A tyrosine on a helix, lying beside an exposed β-strand, is the landmark of this site on an ArsR family transcriptional regulator from Actinomycetes. The binder is a 94-residue miniprotein. All structures and binding effects described here are computed, not observed in experiments.

Target sequence: MDRIDHRILRELQRDARMTNSELADRVGLTASPCLRRVRDLEEKGVIRGYRALLNHAYLNCEFQAYVTVVMGREDRANVERFEHQVSELSEVIEAHRLFGDPDYLLRVAVSDMKTYERFYSGVLCALPGVVQVTSHLVMKEVKPDEGIPVGERR

Starting binder sequence: SVLERFLDDPAVAAALKDYAKVNGLESLSPEEVVKAASNATVDKDDPEKVKALMDALTAMYKFIMSLSDDEKDELEATGVPATLEFTFNVRPSN

Predicted structure:
């Protein structure tokens, strides 16, 4: 991946809806070689896809919590069921299995505290193998997701 | 002060009073009750304590989220916890 590819990635992270001609102009290429580089980045999986960035405030999803989950010992089958069930929950917008304790970190987005309580107690606490669930409520968004920094490392 | 407004908010004050009663914390100051509620652990099978905790968290969350960022920082600087964190014990540890 060269300097031009990095510029393509930076431009597309800022505005993926620009035309190929606009992108080519910004990165110093003509349209055909620009399109080929974009297609190559997509094919290689460097560009995984495109999606709109949504404002939670307009979509009845203002309430966010980070959720840590502790699982019981000897729970391999429960781990597989837990992970599968979590992957199916639209309220869970991110989920990671962690080294050590706690076992999982989830990010949950719902409309309000009352909806969260129902989801928390009725869905999360009922997941297989769960021993303890801790909610950390989001008070303030200090930095939104601004994408991956693109460029040479030091 | 933002702390006085927080503790004097009718919904917050009522919910903290109920939380304190349910948990046997009536001897504590309002600030100490806030600290207990904002980092509580509760058994999910104790519905009275769960309700009192959720009511307190809801009232506090609603008030805090109505604040500007500067007001949130002022409240946090008082040393009275404004972080809302709670834990449900779902089943005994092995």
């Amino acid at each position: 991946m060269d300097r031009i590819d990095h510029r393509i990635l930076r431009e597309l992270q800022r505005d993926a809806r620009m035309t190929n001609s606009e992108l080519a102009d910004r990165v110093g290429l003509t349209a055909s070689p620009c399109l080929r580089r974009v297609r190559d980045l997509e094919e290689k999986g460097v560009i995984r896809g495109y999606r709109a960035l949504l404002n939670h405030a307009y979509l009845n999803c203002e309430f966010q919590a980070y959720v840590t989950v502790v699982m019981g010992r000897e729970d391999r089958a429960n781990v597989e069921r837990f992970e599968h069930q979590v992957s199916e929950l639209s309220e869970v917008i991110e989920a990671h299995r962690l080294f050590g304790d706690p076992d999982y970190l989830l990010r949950v987005a719902v409309s309000d505290m009352k909806t969260y309580e129902r989801f928390y107690s009725g869905v999360l606490c009922a997941l297989p193998g769960v021993v303890q669930v801790t909610s950390h409520l989001v008070m303030k968004e200090v930095k939104p997701d601004e994408g991956i920094p693109v460029g040479e490392r030091r | 002060s933002v702390l006085e407004r927080f503790l004097d908010d009718p919904a917050v004050a009522a919910a903290l009073k109920d939380y304190a009663k349910v948990n046997g914390l009536e001897s504590l100051s309002p600030e100490e009750v806030v600290k207990a509620a904002s980092n509580a652990t509760v058994d999910k099978d104790d519905p009275e304590k769960v309700k009192a905790l959720m009511d307190a968290l809801t009232a506090m969350y609603k008030f805090i989220m109505s604040l500007s960022d500067d007001e949130k920082d002022e409240l946090e600087a008082t040393g009275v916890p404004a972080t809302l964190e709670f834990t449900f014990n779902v089943r005994p540890s092995n």

That tyrosine is the target's Y120. The binder's second strand, residues 84 to 89, pairs with the target strand running from V131 to L137, while its fourth and fifth helices cover the neighboring surface. Each round mutates the current lead and is judged against it.

## Round 1

Does L57→M strengthen or weaken the predicted complex with the target?

Result: It strengthens it greatly, and this becomes the current lead. On the binder's fourth helix, L57 only grazes target M113, whereas methionine brushes both M113 and L137. Binder T58 also settles against M113, and binder R91 gains a hydrogen bond to the target's L127 backbone. A flexible, unbranched side chain may fit this hydrophobic patch better, though such light contacts hardly explain so large a gain.

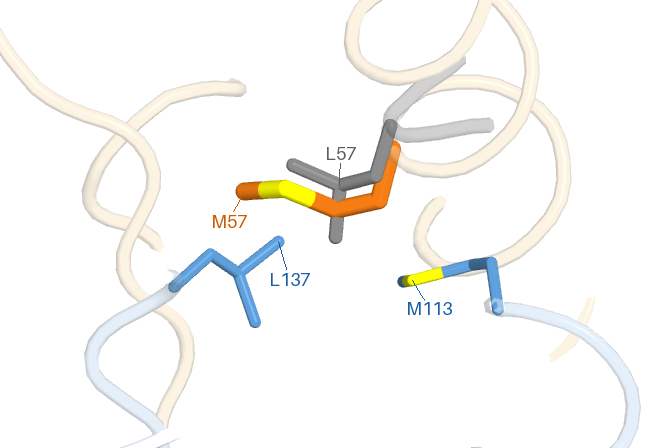
L57→M beside target M113 and L137, with the old side chain in gray, the new one in orange and target residues in blue. Dashes in these pictures mark polar contacts in a single prediction; the description keeps to bonds found in a majority of the models.

## Round 2

Up, down, or flat: predicted binding after F86→W?

Result: Flat, so the lead stands. From the middle of the binder's strand, either ring touches target M113, Y116, Y120, S135 and L137, and the backbone stays paired with S135. This largely hydrophobic pocket seems to accept a bigger aromatic without rewarding it.

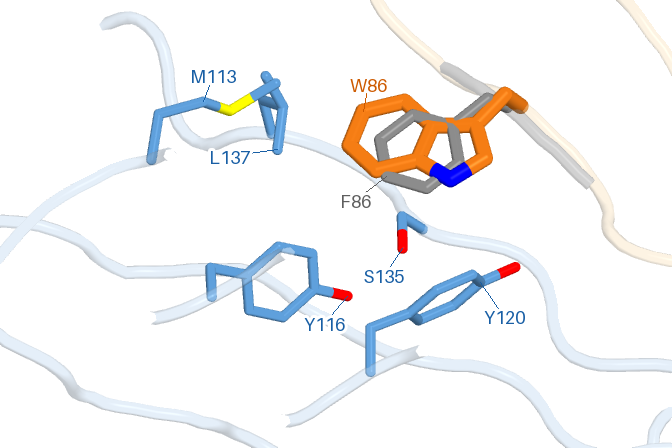
F86→W among target M113, Y116, Y120, S135 and L137.

## Round 3

Does E76→D weaken the modelled interaction between binder and target?

Result: No, it is essentially unaffected, and the mutation is not kept. On the fifth helix, aspartate sits closer against target M139 than glutamate does. Binder K72 gains a hydrogen bond to the M139 backbone, and binder D73 a salt bridge with target K140. Such polar pairings may earn little because water competes for them.

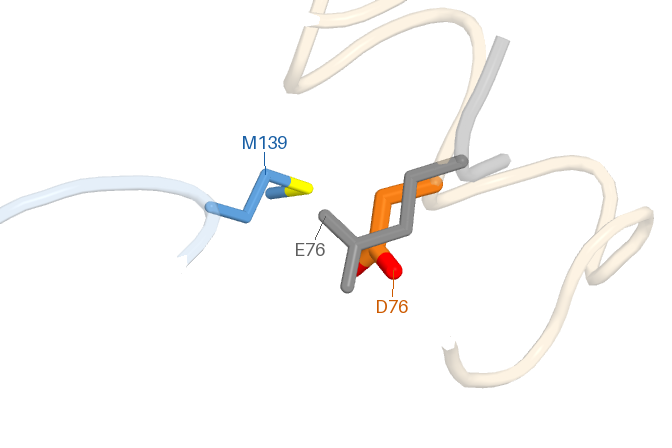
E76→D next to target M139.

## Round 4

Does M54→K + T58→M + F86→Y weaken or strengthen predicted binding?

Result: It weakens it sharply, and the lead stands. On the fourth helix, K54 adds a salt bridge with target E117 and a hydrogen bond to S121, while M58 reaches target K114. In the pocket, however, Y86 loses target M113 and Y116, and binder R91 lets go of the L127 backbone. The poorer pocket fit may outweigh the new polar bonds, but the mutations are not separated here.

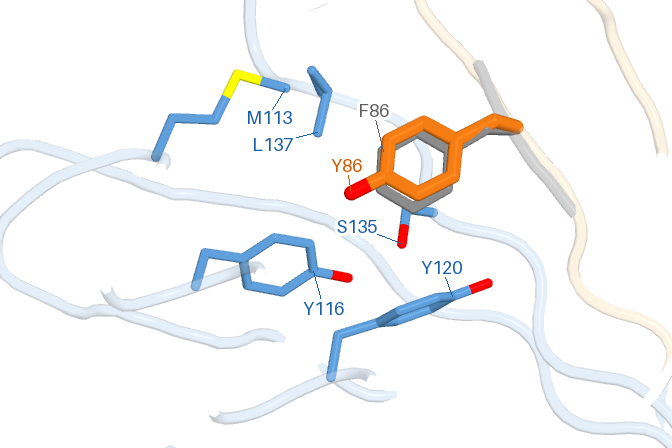
F86→Y with target M113, Y116, Y120, S135 and L137.

## Round 5

What is the impact of E85→P + N89→R + P92→K on computed binding strength?

Result: It falls steeply, and nothing is kept. Along the binder's strand, P85 gives up the hydrogen bond to target H136, and R89 the one to Q132. In the following loop, K92 loses proline's faint touch on target V131. Binder L84 also comes away from target L137, backbone bond included, suggesting that this end of the strand peels off.

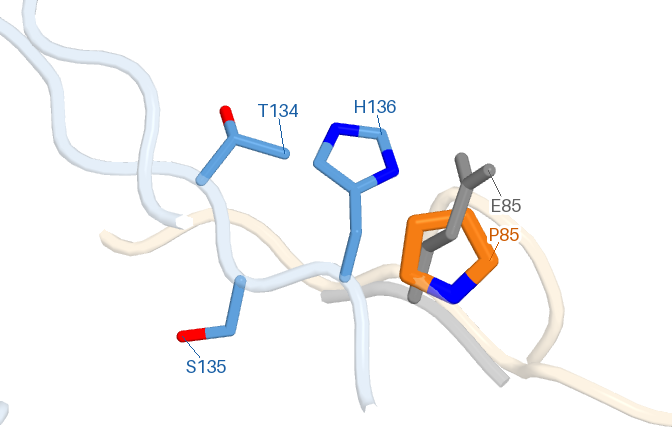
E85→P opposite target T134, S135 and H136.

## Round 6

Is D69→Q + L84→F + T87→I predicted to strengthen or weaken the complex?

Result: It weakens it severely and is discarded. No reliable bound arrangement emerges, so the new contacts are unknown. In the lead, D69 on the fifth helix skims target K140, L84 rests on target L137, and T87 hydrogen-bonds to target T134. Isoleucine has no hydroxyl for that bond, which may be part of the trouble.

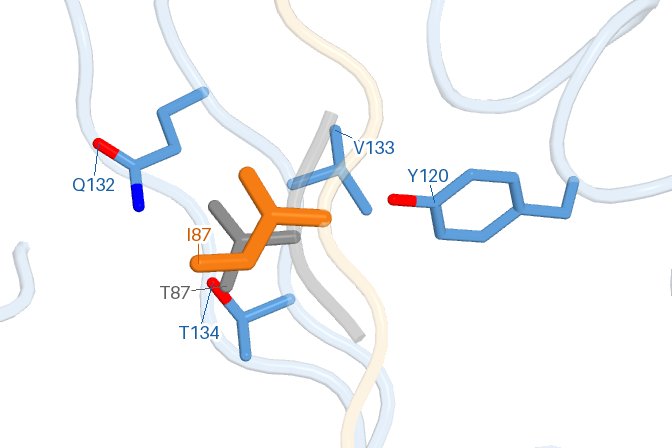
T87→I near target Y120, Q132, V133 and T134.

## Round 7

Up, down, or flat: modelled binding after L25→E + T83→S + F88→W?

Result: Up, and all three pass into the new lead. Loop positions 25 and 83 have no lasting target contact before or after. On the strand, W88 keeps phenylalanine's contacts with target Y120 and C125 and its backbone bonds to Y120 and V133, and extends to S121. Binder M57 also presses more firmly on target L137. The broader ring may help, although the loop mutations could contribute indirectly.

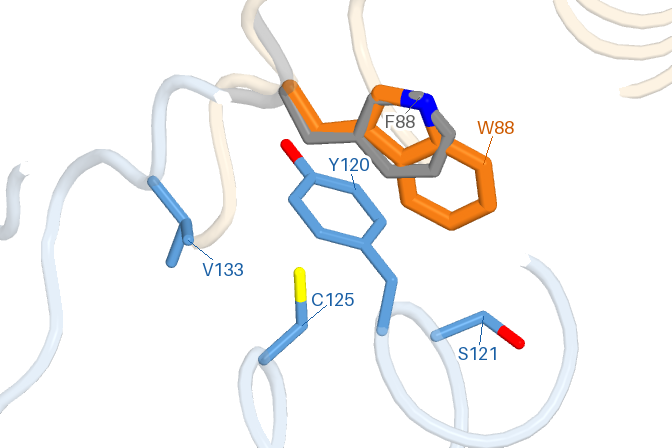
F88→W against target Y120, S121, C125 and V133.

## Round 8

Does K62→D + E76→L + P81→V weaken the predicted interaction?

Result: No, it tightens, and this becomes the current lead. L76 nestles against target M139, which glutamate only skims, and leucine is a natural partner for that nonpolar side chain. Position 62 on the fourth helix and position 81 in a loop stay clear of the target. Leucine offers the most visible explanation, but it is not tested alone.

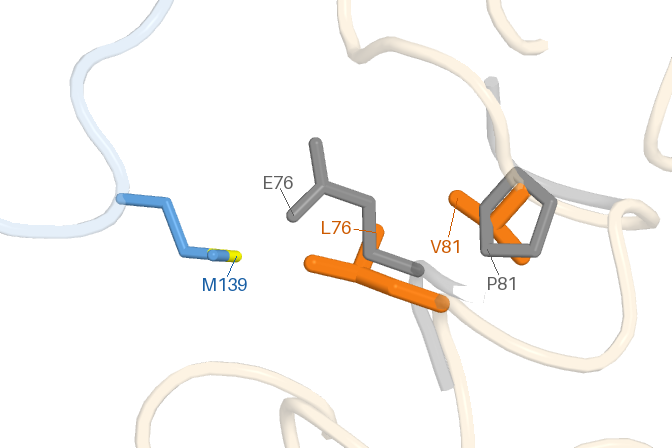
E76→L + P81→V, with target M139.

## Round 9

Does Y61→R + N89→S + P92→K weaken or strengthen computed binding?

Result: It weakens it greatly, so the lead stands. On the fourth helix, Y61 spans target F63, M113 and L137, but arginine retains only F63. S89 preserves the hydrogen bond to target Q132, while K92 drifts from V131. Binder F86, W88 and V90 each lose some packing too. Replacing a ring with a charge in this hydrophobic patch plausibly loosens the wider interface.

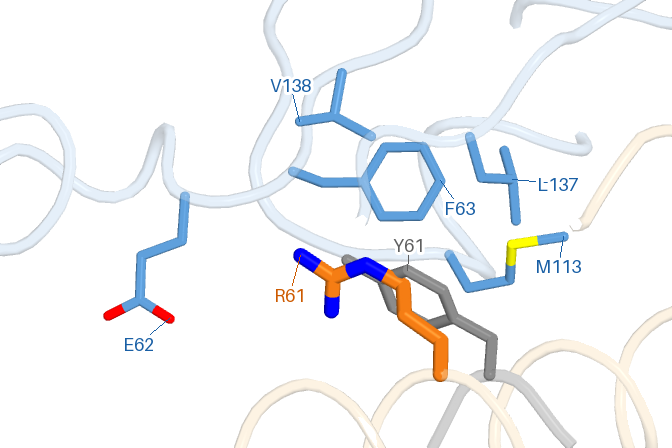
Y61→R near target F63, M113, L137 and V138.

## Round 10

What does F86→Y alone do to predicted binding strength?

Result: It decreases it, and phenylalanine stays. Tyrosine gains a hydrogen bond to target S135 but loses M113, Y116 and L137. Since the larger tryptophan is tolerated, size is an unlikely cause. The polar hydroxyl probably draws the ring away from the hydrophobic part of the pocket.

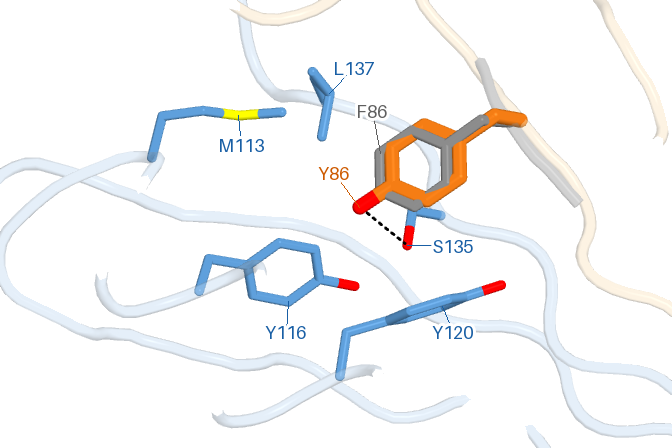
F86→Y amid target M113, Y116, Y120, S135 and L137.

## Round 11

Does L84→A + F86→R + N89→F strengthen or weaken the modelled complex?

Result: It weakens it drastically and is dropped. The binder cannot be placed with confidence, so any explanation rests on the lead's strand contacts. Alanine shortens the side chain covering target L137, arginine brings charge to the pocket by Y116, and phenylalanine cannot hydrogen-bond to Q132. Any of these could be costly.

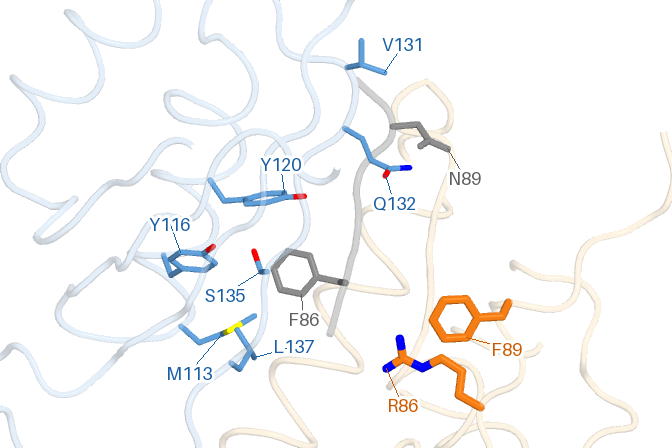
F86→R + N89→F, overlaid on the earlier design's pose, with target Y116, Y120, Q132 and L137.

## Round 12

Up, down, or flat: predicted binding after E85→P alone?

Result: Far down, so glutamate stays. Proline still touches target H136 but cannot hydrogen-bond to it. As in round 5, binder L84 loses both its packing and its backbone bond with target L137. Proline's ring restricts the backbone and probably bends the strand out of its pairing, which could by itself account for that earlier loss.

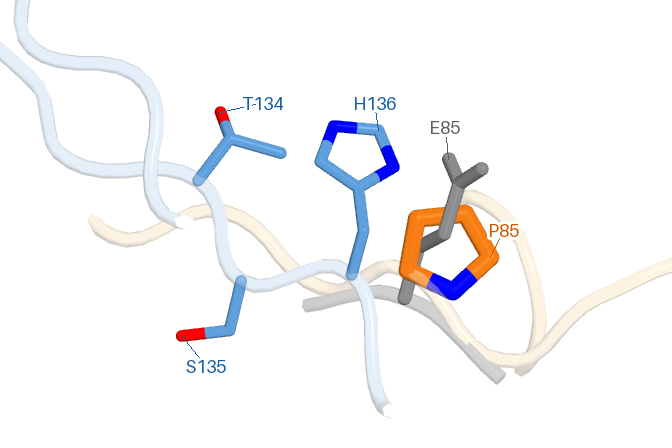
E85→P across from target T134, S135 and H136.

## Round 13

Does L84→I + W88→Q + N89→Y weaken the computed interaction?

Result: Yes, greatly, and the lead stands. I84 preserves leucine's contacts with target L137. Q88 still meets target Y120 and C125 but no longer S121, and Y89 leans on Q132 without a hydrogen bond. Binder R91 loses its backbone bond with target V131, and binder F86 slips off L137. Losing both the ring and the polar link may unsettle the strand's far end.

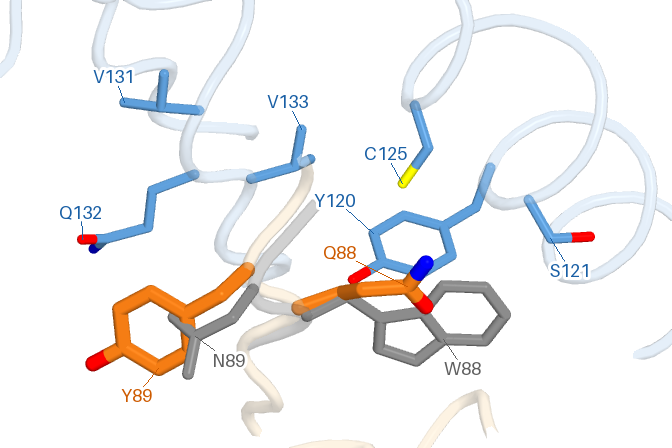
W88→Q + N89→Y with target Y120, S121, C125 and Q132.

## Round 14

Is M65→K + S66→K + W88→F expected to weaken or strengthen binding?

Result: Neither; it holds about steady, and the lead is unchanged. On the fourth helix, K65 gives up methionine's contact with target M139, and position 66 remains out of contact. F88 loses target S121 but keeps Y120 and C125. Unless opposing effects cancel, M65 is dispensable and either aromatic serves at 88, which cautions against crediting tryptophan alone for round 7.

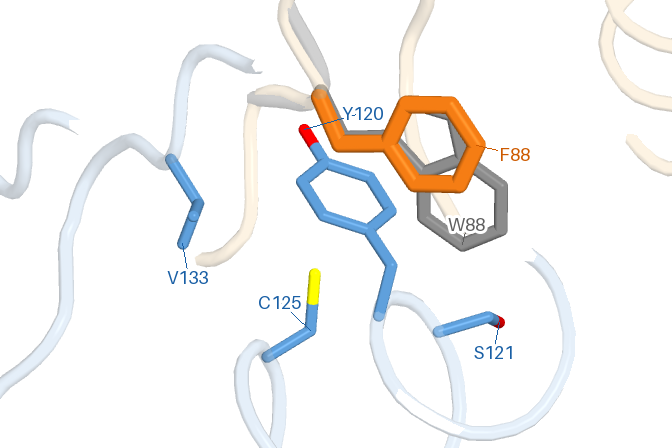
W88→F beside target Y120, S121, C125 and V133.

## Round 15

How does E85→Y + R91→I + S93→I affect modelled binding strength?

Result: It drops sharply, and none is kept. Y85 lies against target H136 without the hydrogen bond. In the lead's final loop, R91 forms a salt bridge with target E74, touches V130 and V131, and pairs with the V131 backbone. Isoleucine keeps only a touch on V131, and I93 loses serine's slight contact there. Binder F86 also leaves target M113 and L137. These nonpolar surfaces seem poor substitutes for specific polar links.

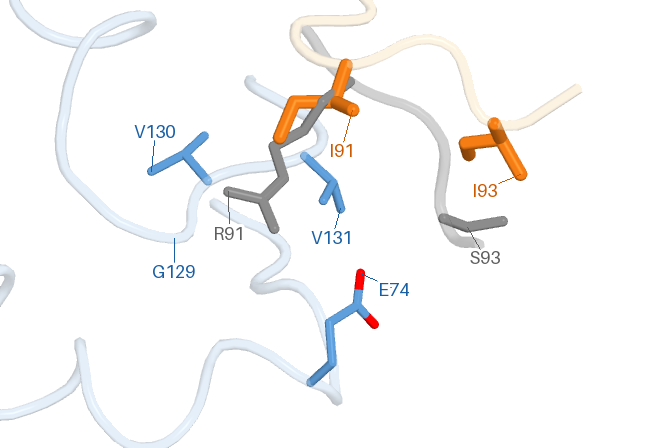
R91→I + S93→I near target E74, G129, V130 and V131.

## Round 16

Does L84→F + T87→I + R91→F strengthen or weaken the predicted complex?

Result: It weakens it greatly, leaving the lead in place. F84 holds on to target L137, though binder Y61 loses that contact. I87 keeps Q132 but loses T134 and its hydrogen bond. F91 retains V131 packing without the E74 salt bridge, the V130 contact or the backbone bond. Lost polar links are again a plausible cause, though no mutation is isolated.

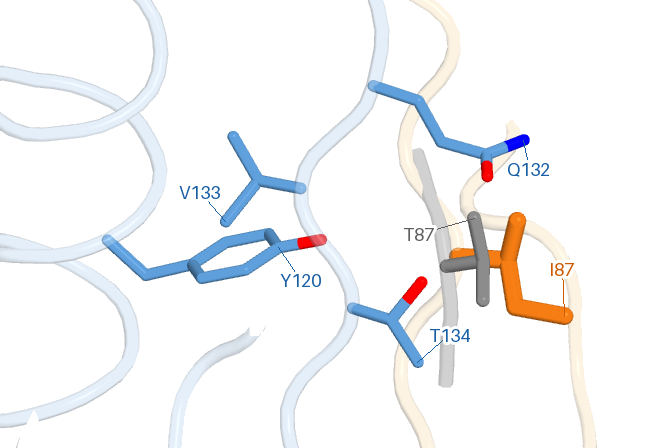
T87→I with target Y120, Q132, V133 and T134.

## Round 17

Up, down, or flat: computed binding after M54→R + Y61→W + V90→I?

Result: Far down, and the lead stands. R54 adds a salt bridge with target E117, W61 keeps F63 and L137 but loses M113, and I90 in the loop matches valine's contacts with C125, V130 and V131. Binder F86 loses target L137, and binder R91 loses V130. The larger ring at 61 may disturb the packing, and as in round 4, a salt bridge from 54 does not rescue the combination.

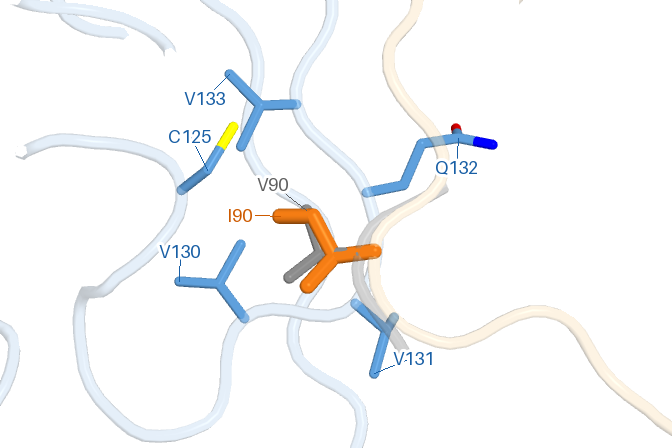
V90→I among target C125, V130, V131, Q132 and V133.

## Round 18

Does M57→F + F86→L + N89→L weaken the predicted interaction?

Result: Yes, by a wide margin, and it is set aside. F57 maintains contact with target M113 and L137. L86 keeps its backbone pairing and gains a backbone bond to target Y120, but its side chain reaches only Y120. L89 loses the hydrogen bond to Q132, and binder R91 detaches from V130 and V131. An underfilled pocket and a loosened strand end are likely contributors.

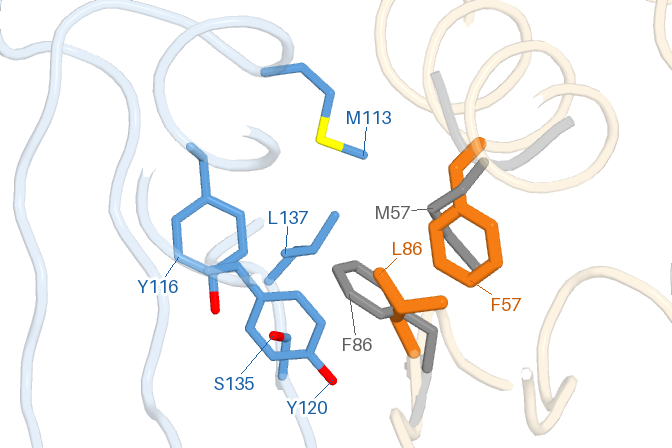
F86→L + M57→F with target M113, Y116, Y120, S135 and L137.

## What the target wants

The best design is the lead from round 8, predicted to bind far better than the start. It carries L25→E + L57→M + K62→D + E76→L + P81→V + T83→S + F88→W.

Final binder sequence: SVLERFLDDPAVAAALKDYAKVNGEESLSPEEVVKAASNATVDKDDPEKVKALMDAMTAMYDFIMSLSDDEKDELLATGVVASLEFTWNVRPSN

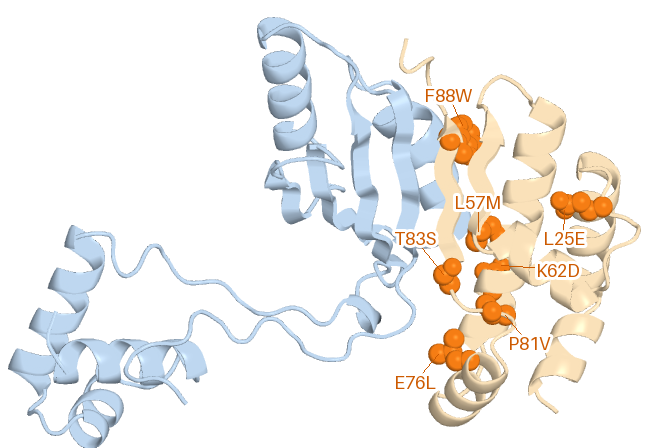
The whole final complex, with the target in pale blue, the binder in pale orange and side chains that differ from the start as orange spheres.

The predictions favor a binder that pairs its backbone with the target from V131 to L137, using L84, F86, W88, V90 and R91. Binder position 86 wants phenylalanine or tryptophan in the pocket lined by target M113, Y116, Y120 and L137. Position 88 appears content with either ring against target Y120 and C125.

On the helices, methionine at binder position 57 is the clearest single gain. It shares the target's M113 and L137 patch with binder Y61, while L76 probably helps by covering target M139.

The models also favor retaining polar partners: binder E85 for target H136, T87 for T134, N89 for Q132 and R91 for E74. Evidence for these comes mostly from combined mutations, so their individual worth is uncertain.

The clearest things to avoid are proline at 85 and tyrosine at 86. Combinations that replace Y61, remove the ring at 86 or 88, or trade those polar partners for hydrophobic residues also fare poorly. Extra salt bridges at the rim bring no evident predicted benefit, so strand pairing and hydrophobic packing should come first.